Biochemist: The target is a lipoprotein from Gammaproteobacteria.

Target sequence: MRPLTRLVPLALLLLAGCAGPLPQPDPQMAWVELRSAPANTLLAERLDGERLSDGRYFQVTPGRHVLEVRFQYELYGGSGGGGGGFGEPVQINCYQQVVYDGFEAGRRYRLEVRPQLRRALALLSDERGEVVARSNFQTSRCPPY

Starting minibinder sequence: SLEALEEFQYLFVKYSDEYGRLSKEGFEELKEKVKKLFTKEEKKEIKEMFHSDFGFSKSFLNELLQ

Backbone model:
Amino acid sequence: MRPLTRLVPLALLLLAGCAGPLPQPDPQMAWVELRSAPANTLLAERLDGERLSDGRYFQVTPGRHVLEVRFQYELYGGSGGGGGGFGEPVQINCYQQVVYDGFEAGRRYRLEVRPQLRRALALLSDERGEVVARSNFQTSRCPPY
Amino acid sequence: SLEALEEFQYLFVKYSDEYGRLSKEGFEELKEKVKKLFTKEEKKEIKEMFHSDFGFSKSFLNELLQ
């Protein structure tokens, strides 16, 4: 088994700069849209442990999957709540994993991530807006915190 | 307990905006909902953990978890 090392850097660049249209959803799969506040970054990082080349969405077969996202936002120190200080914002980087075993073909889901100061919470909801899965403390990491 | 911590995180999302900010109204709603979530004994430990892990101020936590 031999790695294709010369292709890895190019694939990482494609994750950062995709500008083309989204692919058409496969009716035999589930589509997961990503949602976060406009100033924040939310990218699909891994599906079932495998790194993805397009970070704009997940598309998964029916059943159980582990979705991993990278979430980046700014946190203002004492001034983050509207203070008048000279503090620089701190960039927070989080990895969130959500496990859901009920993905259905032809269905659309939303994975939303929101900050909670130095932590974050990911929520997976179905088409009706019901939350069907969440990240937890064990699957949520925001180094160095 | 772990279940109570996860319920708090969910309630916080419910009453905050997409940037994780609480309005005055959102804070009062959250305060009301968390009254039953922790025992008196748990509140002390939870305040220390929320301060150290999330970065909530101690004054905020004292008001929230009266």

Structural biologist: Every structure and binding outcome here comes from computation, with nothing measured.

Biochemist: What does the swap Gln9Asp do to the binder?

Structural biologist: Predicted binding is greatly reduced. Gln9, in the binder's first helix, hydrogen bonds to the target's Gln116 and rests against its Leu121 and Phe137. With aspartate, the binder cannot be placed reliably. A shorter, charged side chain probably suits neither the hydrogen bonding nor those greasy neighbors.

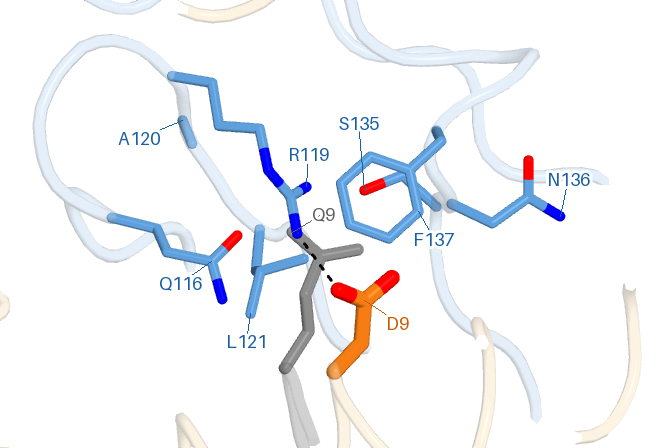
Gln9Asp near the target's Gln116, Leu121 and Phe137, with the old side chain gray, the new one orange and target residues blue. Dashes in these pictures mark polar contacts in a single prediction; the description keeps to bonds found in a majority of the models.

Biochemist: What about Tyr10Lys, Glu18Asp and Phe56Thr together?

Structural biologist: This mutant is far inferior by the score. In the reference, still the starting design, Tyr10 lies against the target's Leu123 and Arg134, while the loop residues Glu18 and Phe56 meet its Ala37 and Leu117, respectively. No dependable complex emerges. Losing two aromatic rings may be costly, but no single swap can be blamed.

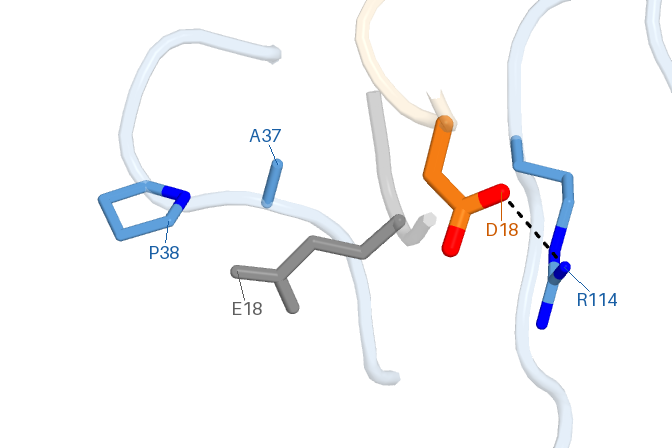
Glu18Asp beside the target's Ala37, Pro38 and Arg114.

Biochemist: And Phe54Tyr, in the third helix?

Structural biologist: Computed binding goes down. Phe54 touches the target's Gln116, Arg119 and Phe137, and forms a backbone hydrogen bond with its Arg118. Tyrosine keeps everything except the Phe137 contact. The added hydroxyl may be awkward to accommodate there.

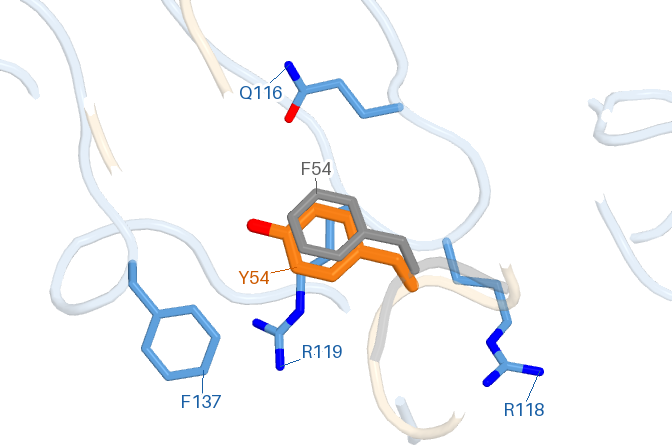
Phe54Tyr among the target's Gln116, Arg118, Arg119 and Phe137.

Biochemist: Suppose we combine Leu5Lys, Glu18Lys and Phe54Ala.

Structural biologist: Predicted binding is essentially unchanged. Lys5 gives up leucine's contact with the target's Phe137, and Lys18 stays against its Ala37. Ala54 loses the target's Gln116 and Phe137 but retains Arg118 and Arg119. New contacts, including a backbone hydrogen bond between the binder's Asp53 and the target's Arg119, may compensate. So the ring at 54 is dispensable in this combination, and we keep the reference.

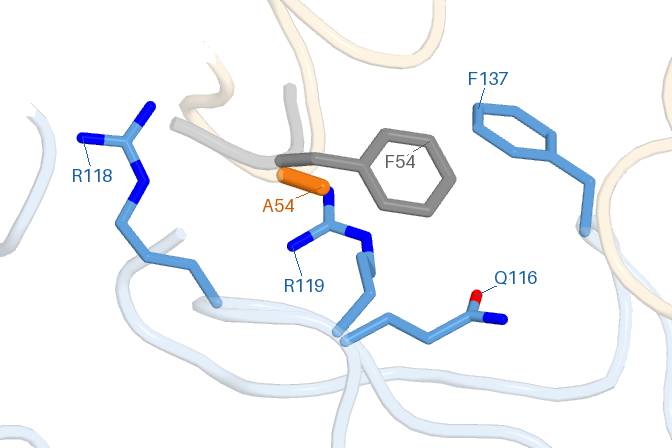
Phe54Ala with the target's Gln116, Arg118, Arg119 and Phe137.

Biochemist: How does Asp17Tyr fare?

Structural biologist: It is expected to hurt badly. Asp17 sits in a binder loop and only grazes the target's Arg114, yet the mutant has no trustworthy placement. Such a light contact hardly explains that. Aspartate might support the loop's shape or offer a favorable charge near the arginine.

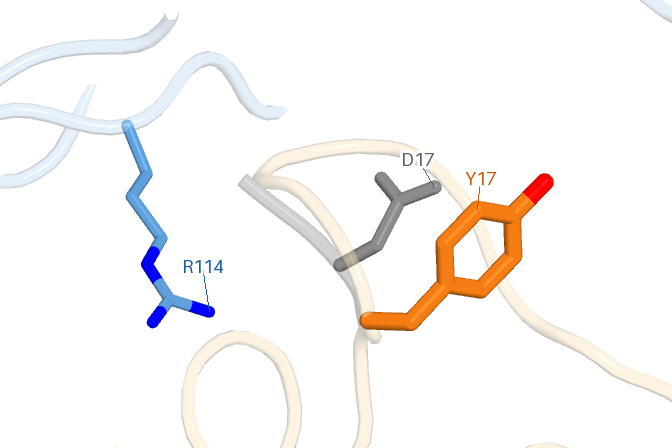
Asp17Tyr near the target's Arg114, with the mutant laid onto the reference's pose.

Biochemist: What happens with Phe56Met?

Structural biologist: Predicted binding is reduced. Methionine still reaches the target's Leu117, as phenylalanine does, and the binder's Val13 gains contact with the target's Gln116. My inference is that a flat, rigid ring covers the leucine better than a flexible chain.

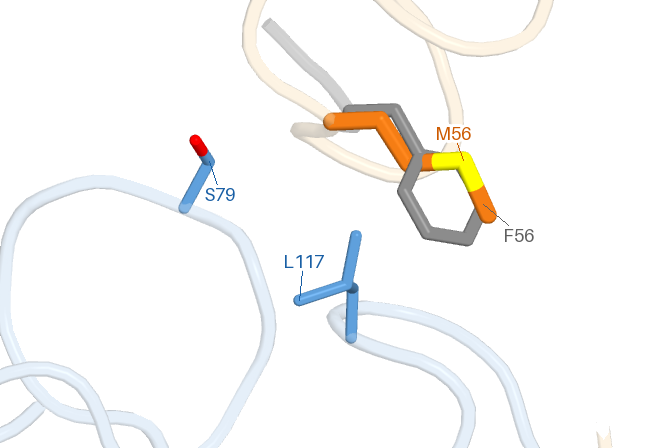
Phe56Met beside the target's Ser79 and Leu117.

Biochemist: And Glu18Gln?

Structural biologist: The score stays about level, so the reference stands. Glutamine leans on the target's Ala37 just as glutamate does, although the binder's Tyr19 slips away from the target's Ala39. The negative charge at 18 appears unnecessary.

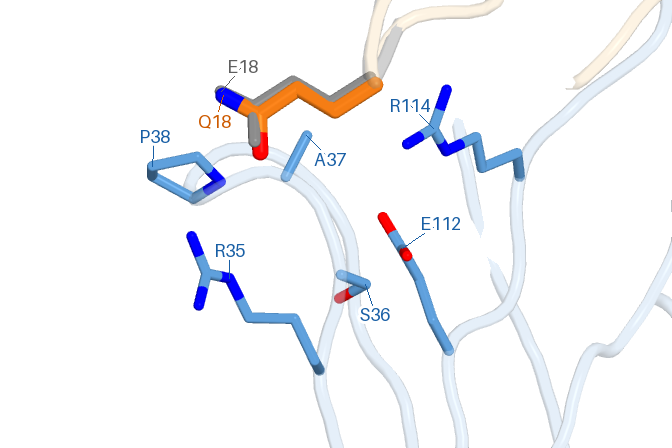
Glu18Gln near the target's Arg35, Ala37, Pro38 and Arg114.

Biochemist: What does Asp17Val give?

Structural biologist: Computed binding goes down sharply. As with tyrosine, replacing the aspartate at the edge of the target's Arg114 leaves the binder's position uncertain. Valine is much smaller than tyrosine, so bulk alone is an unlikely cause.

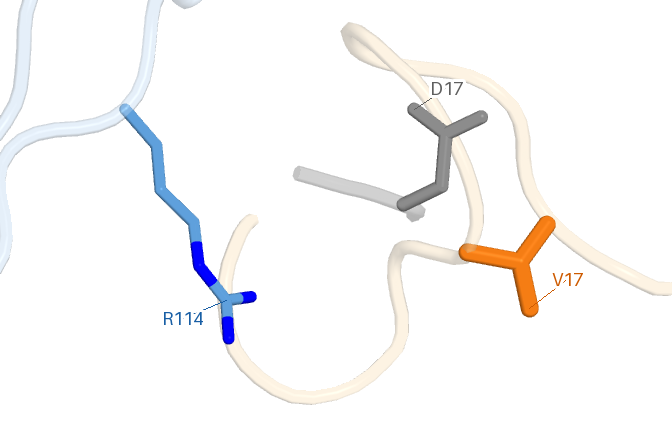
Asp17Val beside the target's Arg114.

Biochemist: How about Met49Phe, in the third helix?

Structural biologist: Predicted binding is greatly improved, and this becomes the reference. Met49 has no consistent partner on the target, whereas phenylalanine reaches its Phe137. The binder's Leu2 and Glu6 now touch that ring too, though its Phe12 and Tyr19 lose contact with the target's Gln116 and Ala39, respectively. The new ring plausibly completes a hydrophobic cradle for Phe137 between the first and third helices.

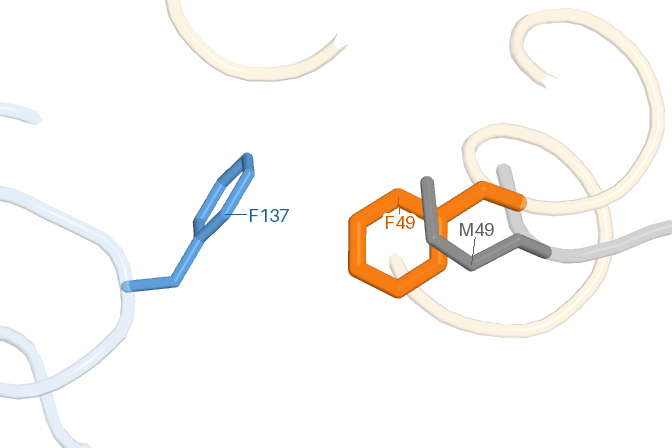
Met49Phe with the target's Phe137.

Biochemist: With Phe49 in place, what does Val34Ile do?

Structural biologist: It makes no real difference to computed binding. Neither side chain at this second-helix position engages the target, and the extra carbon seems tolerated. The binder's Phe56 loses a contact it has with the target's Gln116 in the new reference, at no evident cost. Valine stays.

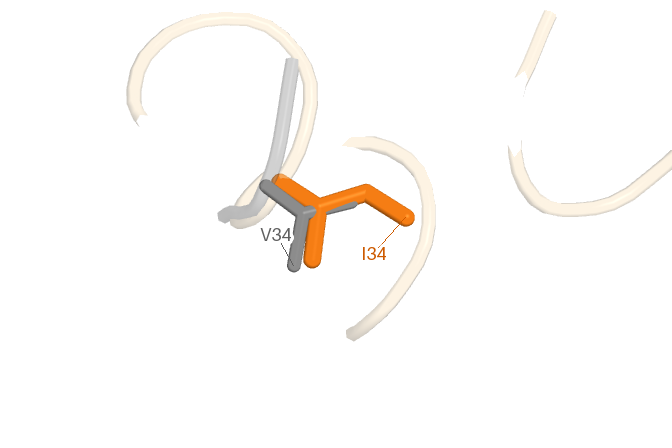
Val34Ile, with no target residue close enough to be drawn.

Biochemist: And Gln9Ile?

Structural biologist: That mutant is far inferior by the score. Isoleucine preserves the contacts with the target's Leu121 and Phe137, but the hydrogen bonds to its Gln116 disappear. Taken with the aspartate result, this suggests that the site needs glutamine's reach and neutral amide, and that hydrophobic contact cannot substitute.

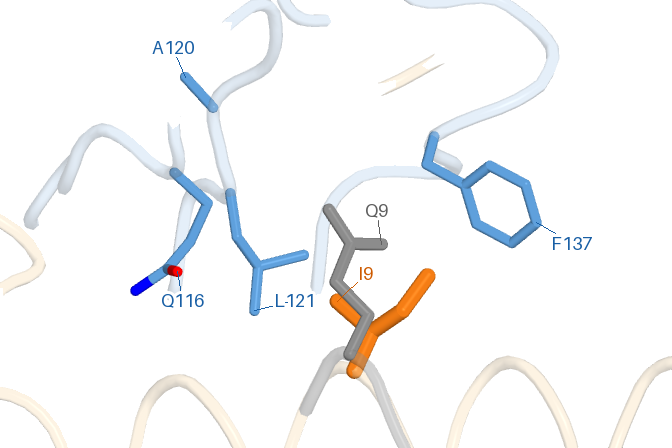
Gln9Ile among the target's Gln116, Ala120, Leu121 and Phe137.

Biochemist: What comes of Phe50Val?

Structural biologist: It is expected to hurt. Phe50, in the third helix, just brushes the target's Phe137, and valine falls short of it. The binder's Glu6 gains a hydrogen bond to that target residue's backbone, without rescuing the score. The larger ring may brace the binder's helices around the site, which these contacts cannot establish.

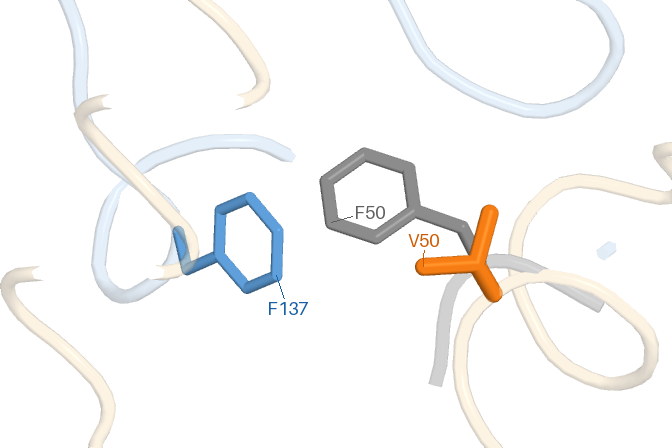
Phe50Val near the target's Phe137.

Biochemist: What about Asp53Glu?

Structural biologist: Predicted binding holds roughly steady. Both acids form a salt bridge from the third helix to the target's Arg119, whose long, flexible side chain can presumably accommodate either length. The reference keeps aspartate.

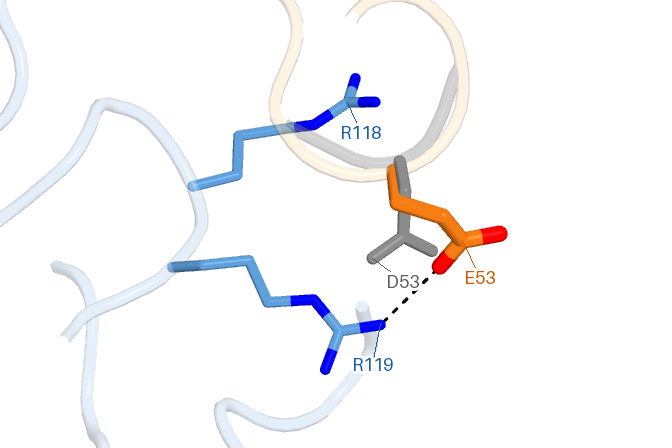
Asp53Glu beside the target's Arg118 and Arg119.

Biochemist: And Phe56Leu?

Structural biologist: Computed binding goes down. Phenylalanine spans the target's Gln116 and Leu117, while leucine meets only Leu117. The Gln116 contact also vanishes in mutants with level scores, so its loss is probably not the whole reason. As with methionine, an aliphatic side chain seems a poorer cover for Leu117.

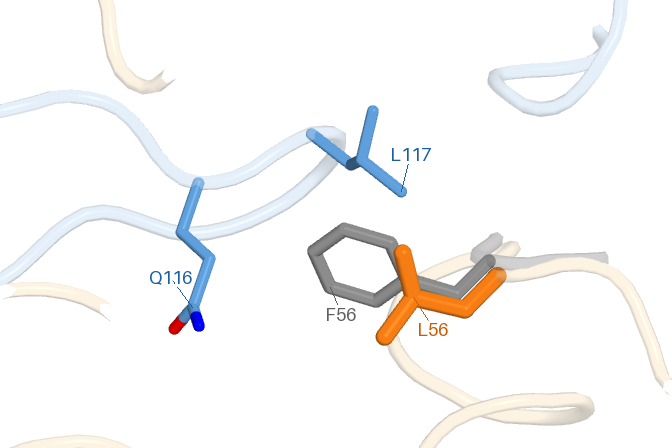
Phe56Leu next to the target's Gln116 and Leu117.

Biochemist: How does Tyr10Ala compare?

Structural biologist: Predicted binding is severely reduced. In the reference, Tyr10 extends from the first helix across the target's Leu123, Val131 and Arg134, and alanine reaches none of them. A broad ring likely suits this patch because it can cover both hydrophobic side chains and the arginine's carbon stem.

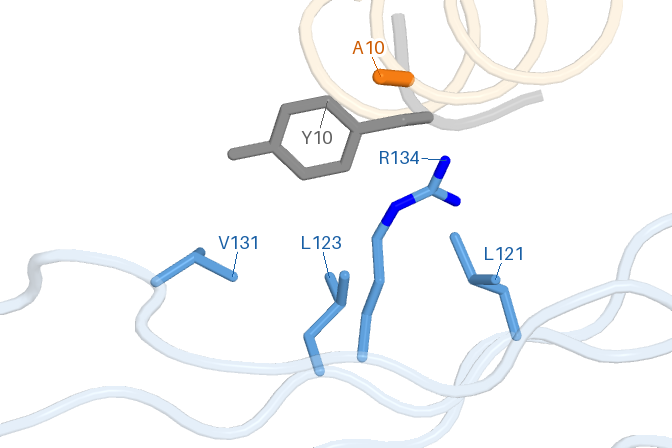
Tyr10Ala with the target's Leu121, Leu123, Val131 and Arg134.

Biochemist: Now take Tyr10Glu, Phe12Gln and Asp17Tyr together.

Structural biologist: The combination is expected to hurt a great deal, and it yields no reliable bound arrangement. It removes the ring over the target's Leu123, Val131 and Arg134, along with the side chains that skim its Gln116 and Arg114. Other mutants already implicate binder positions 10 and 17, so we learn little about Phe12Gln itself.

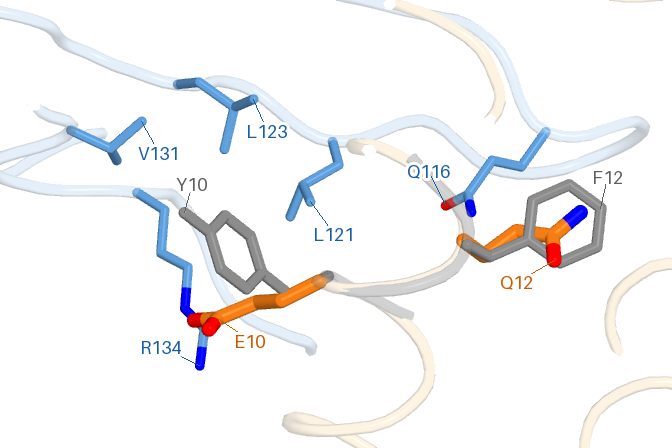
Tyr10Glu and Phe12Gln near the target's Gln116, Leu123, Val131 and Arg134, with the mutant laid onto the reference's pose.

Biochemist: What of Asp17Ile alone?

Structural biologist: It is inferior by the score. Isoleucine, like aspartate, makes only glancing contact with the target's Arg114, and the binder's Glu18 gains a salt bridge to the target's Arg35. The drop is milder than with valine or tyrosine alone, but those were in a binder lacking Phe49. All three fit a role for aspartate's charge or loop geometry.

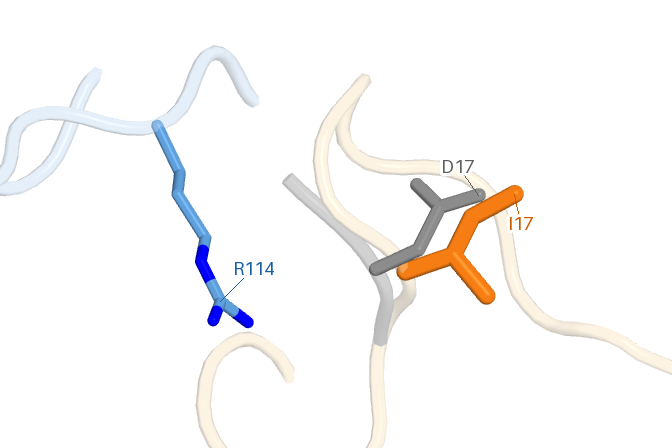
Asp17Ile beside the target's Arg114.

Biochemist: And Glu18Pro?

Structural biologist: Predicted binding is improved, so proline joins Phe49 in the reference. It keeps the contact with the target's Ala37, while the binder's Tyr19 settles against the target's Ala39 and hydrogen bonds to its backbone. Since glutamine changes little here, the gain probably comes from proline restraining the loop and positioning Tyr19, more than from removing the charge.

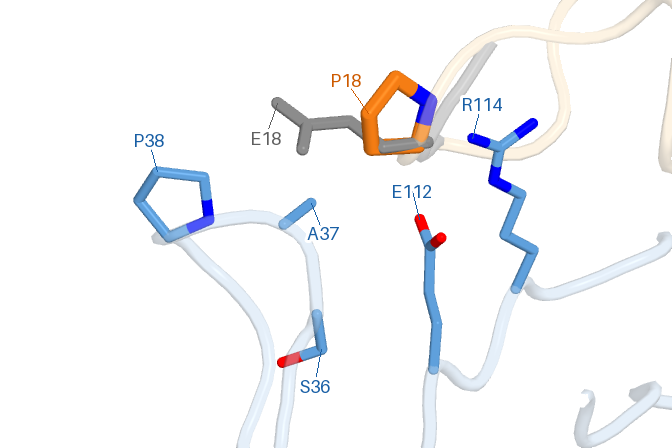
Glu18Pro near the target's Ser36, Ala37, Pro38 and Arg114.

Biochemist: What happens with Glu7His, Val13Phe and Asp53Glu together?

Structural biologist: Computed binding goes up, and all three are carried forward. In the first helix, Phe13 retains valine's contact with the target's Leu121 and its contact and backbone hydrogen bond with Arg114, trading Gln116 for Glu112 and Leu123. His7 gives up the salt bridge to the target's Arg134, which now hydrogen bonds with the binder's Glu6 and Gln9. Meanwhile, the binder's Gln9 loses a hydrogen bond to the target's Ala120, and Tyr10 leaves the target's Leu121 and Val131.

Glu53 still pairs with the target's Arg119. That swap is neutral alone in an earlier reference, which points toward the other two, but their contributions cannot be separated.

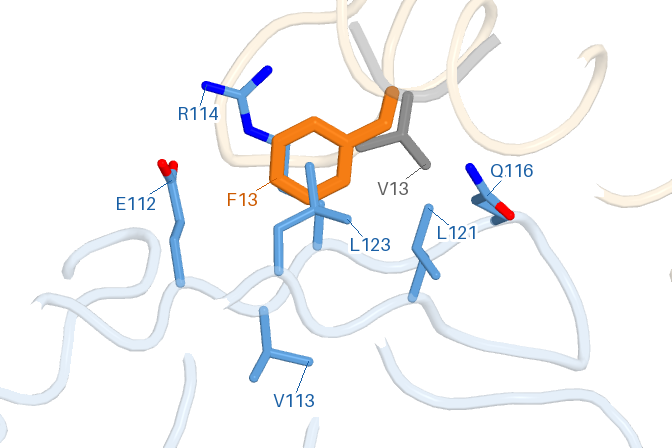
Val13Phe among the target's Glu112, Arg114, Gln116, Leu121 and Leu123.

Biochemist: Which design is best overall?

Structural biologist: That one, carrying Glu7His, Val13Phe, Glu18Pro, Met49Phe and Asp53Glu. It is far superior to the start by the score, and its interface is predicted with confidence.

Final sequence: SLEALEHFQYLFFKYSDPYGRLSKEGFEELKEKVKKLFTKEEKKEIKEFFHSEFGFSKSFLNELLQ

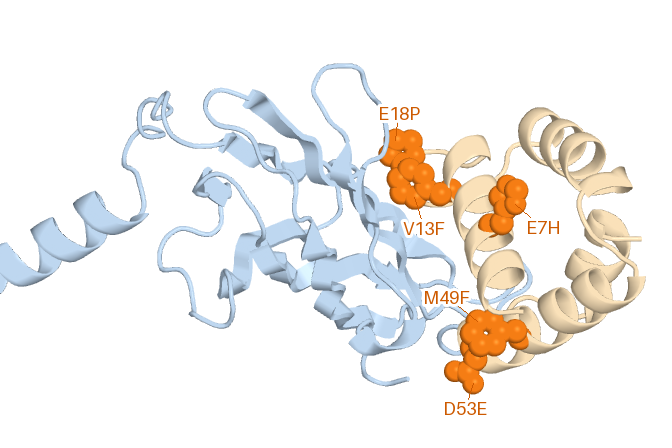
The whole final complex, with the target pale blue, the binder pale orange and side chains that differ from the start as orange spheres.

Biochemist: So what does this target want from a binder?

Structural biologist: The predictions favor hydrophobic cover around well-placed hydrogen bonds. The binder's Gln9 supplies a neutral amide for the target's Gln116, and Tyr10 a broad ring over its Leu123. The target's Phe137 is best surrounded by nonpolar side chains, notably the binder's Phe49, with Phe50 nearby. Phe56 suits the target's Leu117, and Phe13 fits over its Arg114, Leu121 and Leu123, though that swap is supported only in combination.

In the binder's loop, the predictions favor Asp17 followed by Pro18, with Tyr19 against the target's Ala39. Either acid at binder position 53 can pair with the target's Arg119.

They argue against aspartate or isoleucine at binder position 9, giving up the rings at 10, 50 or 56, tyrosine at 54, and hydrophobic replacements for Asp17, however marginal its contact with the target looks.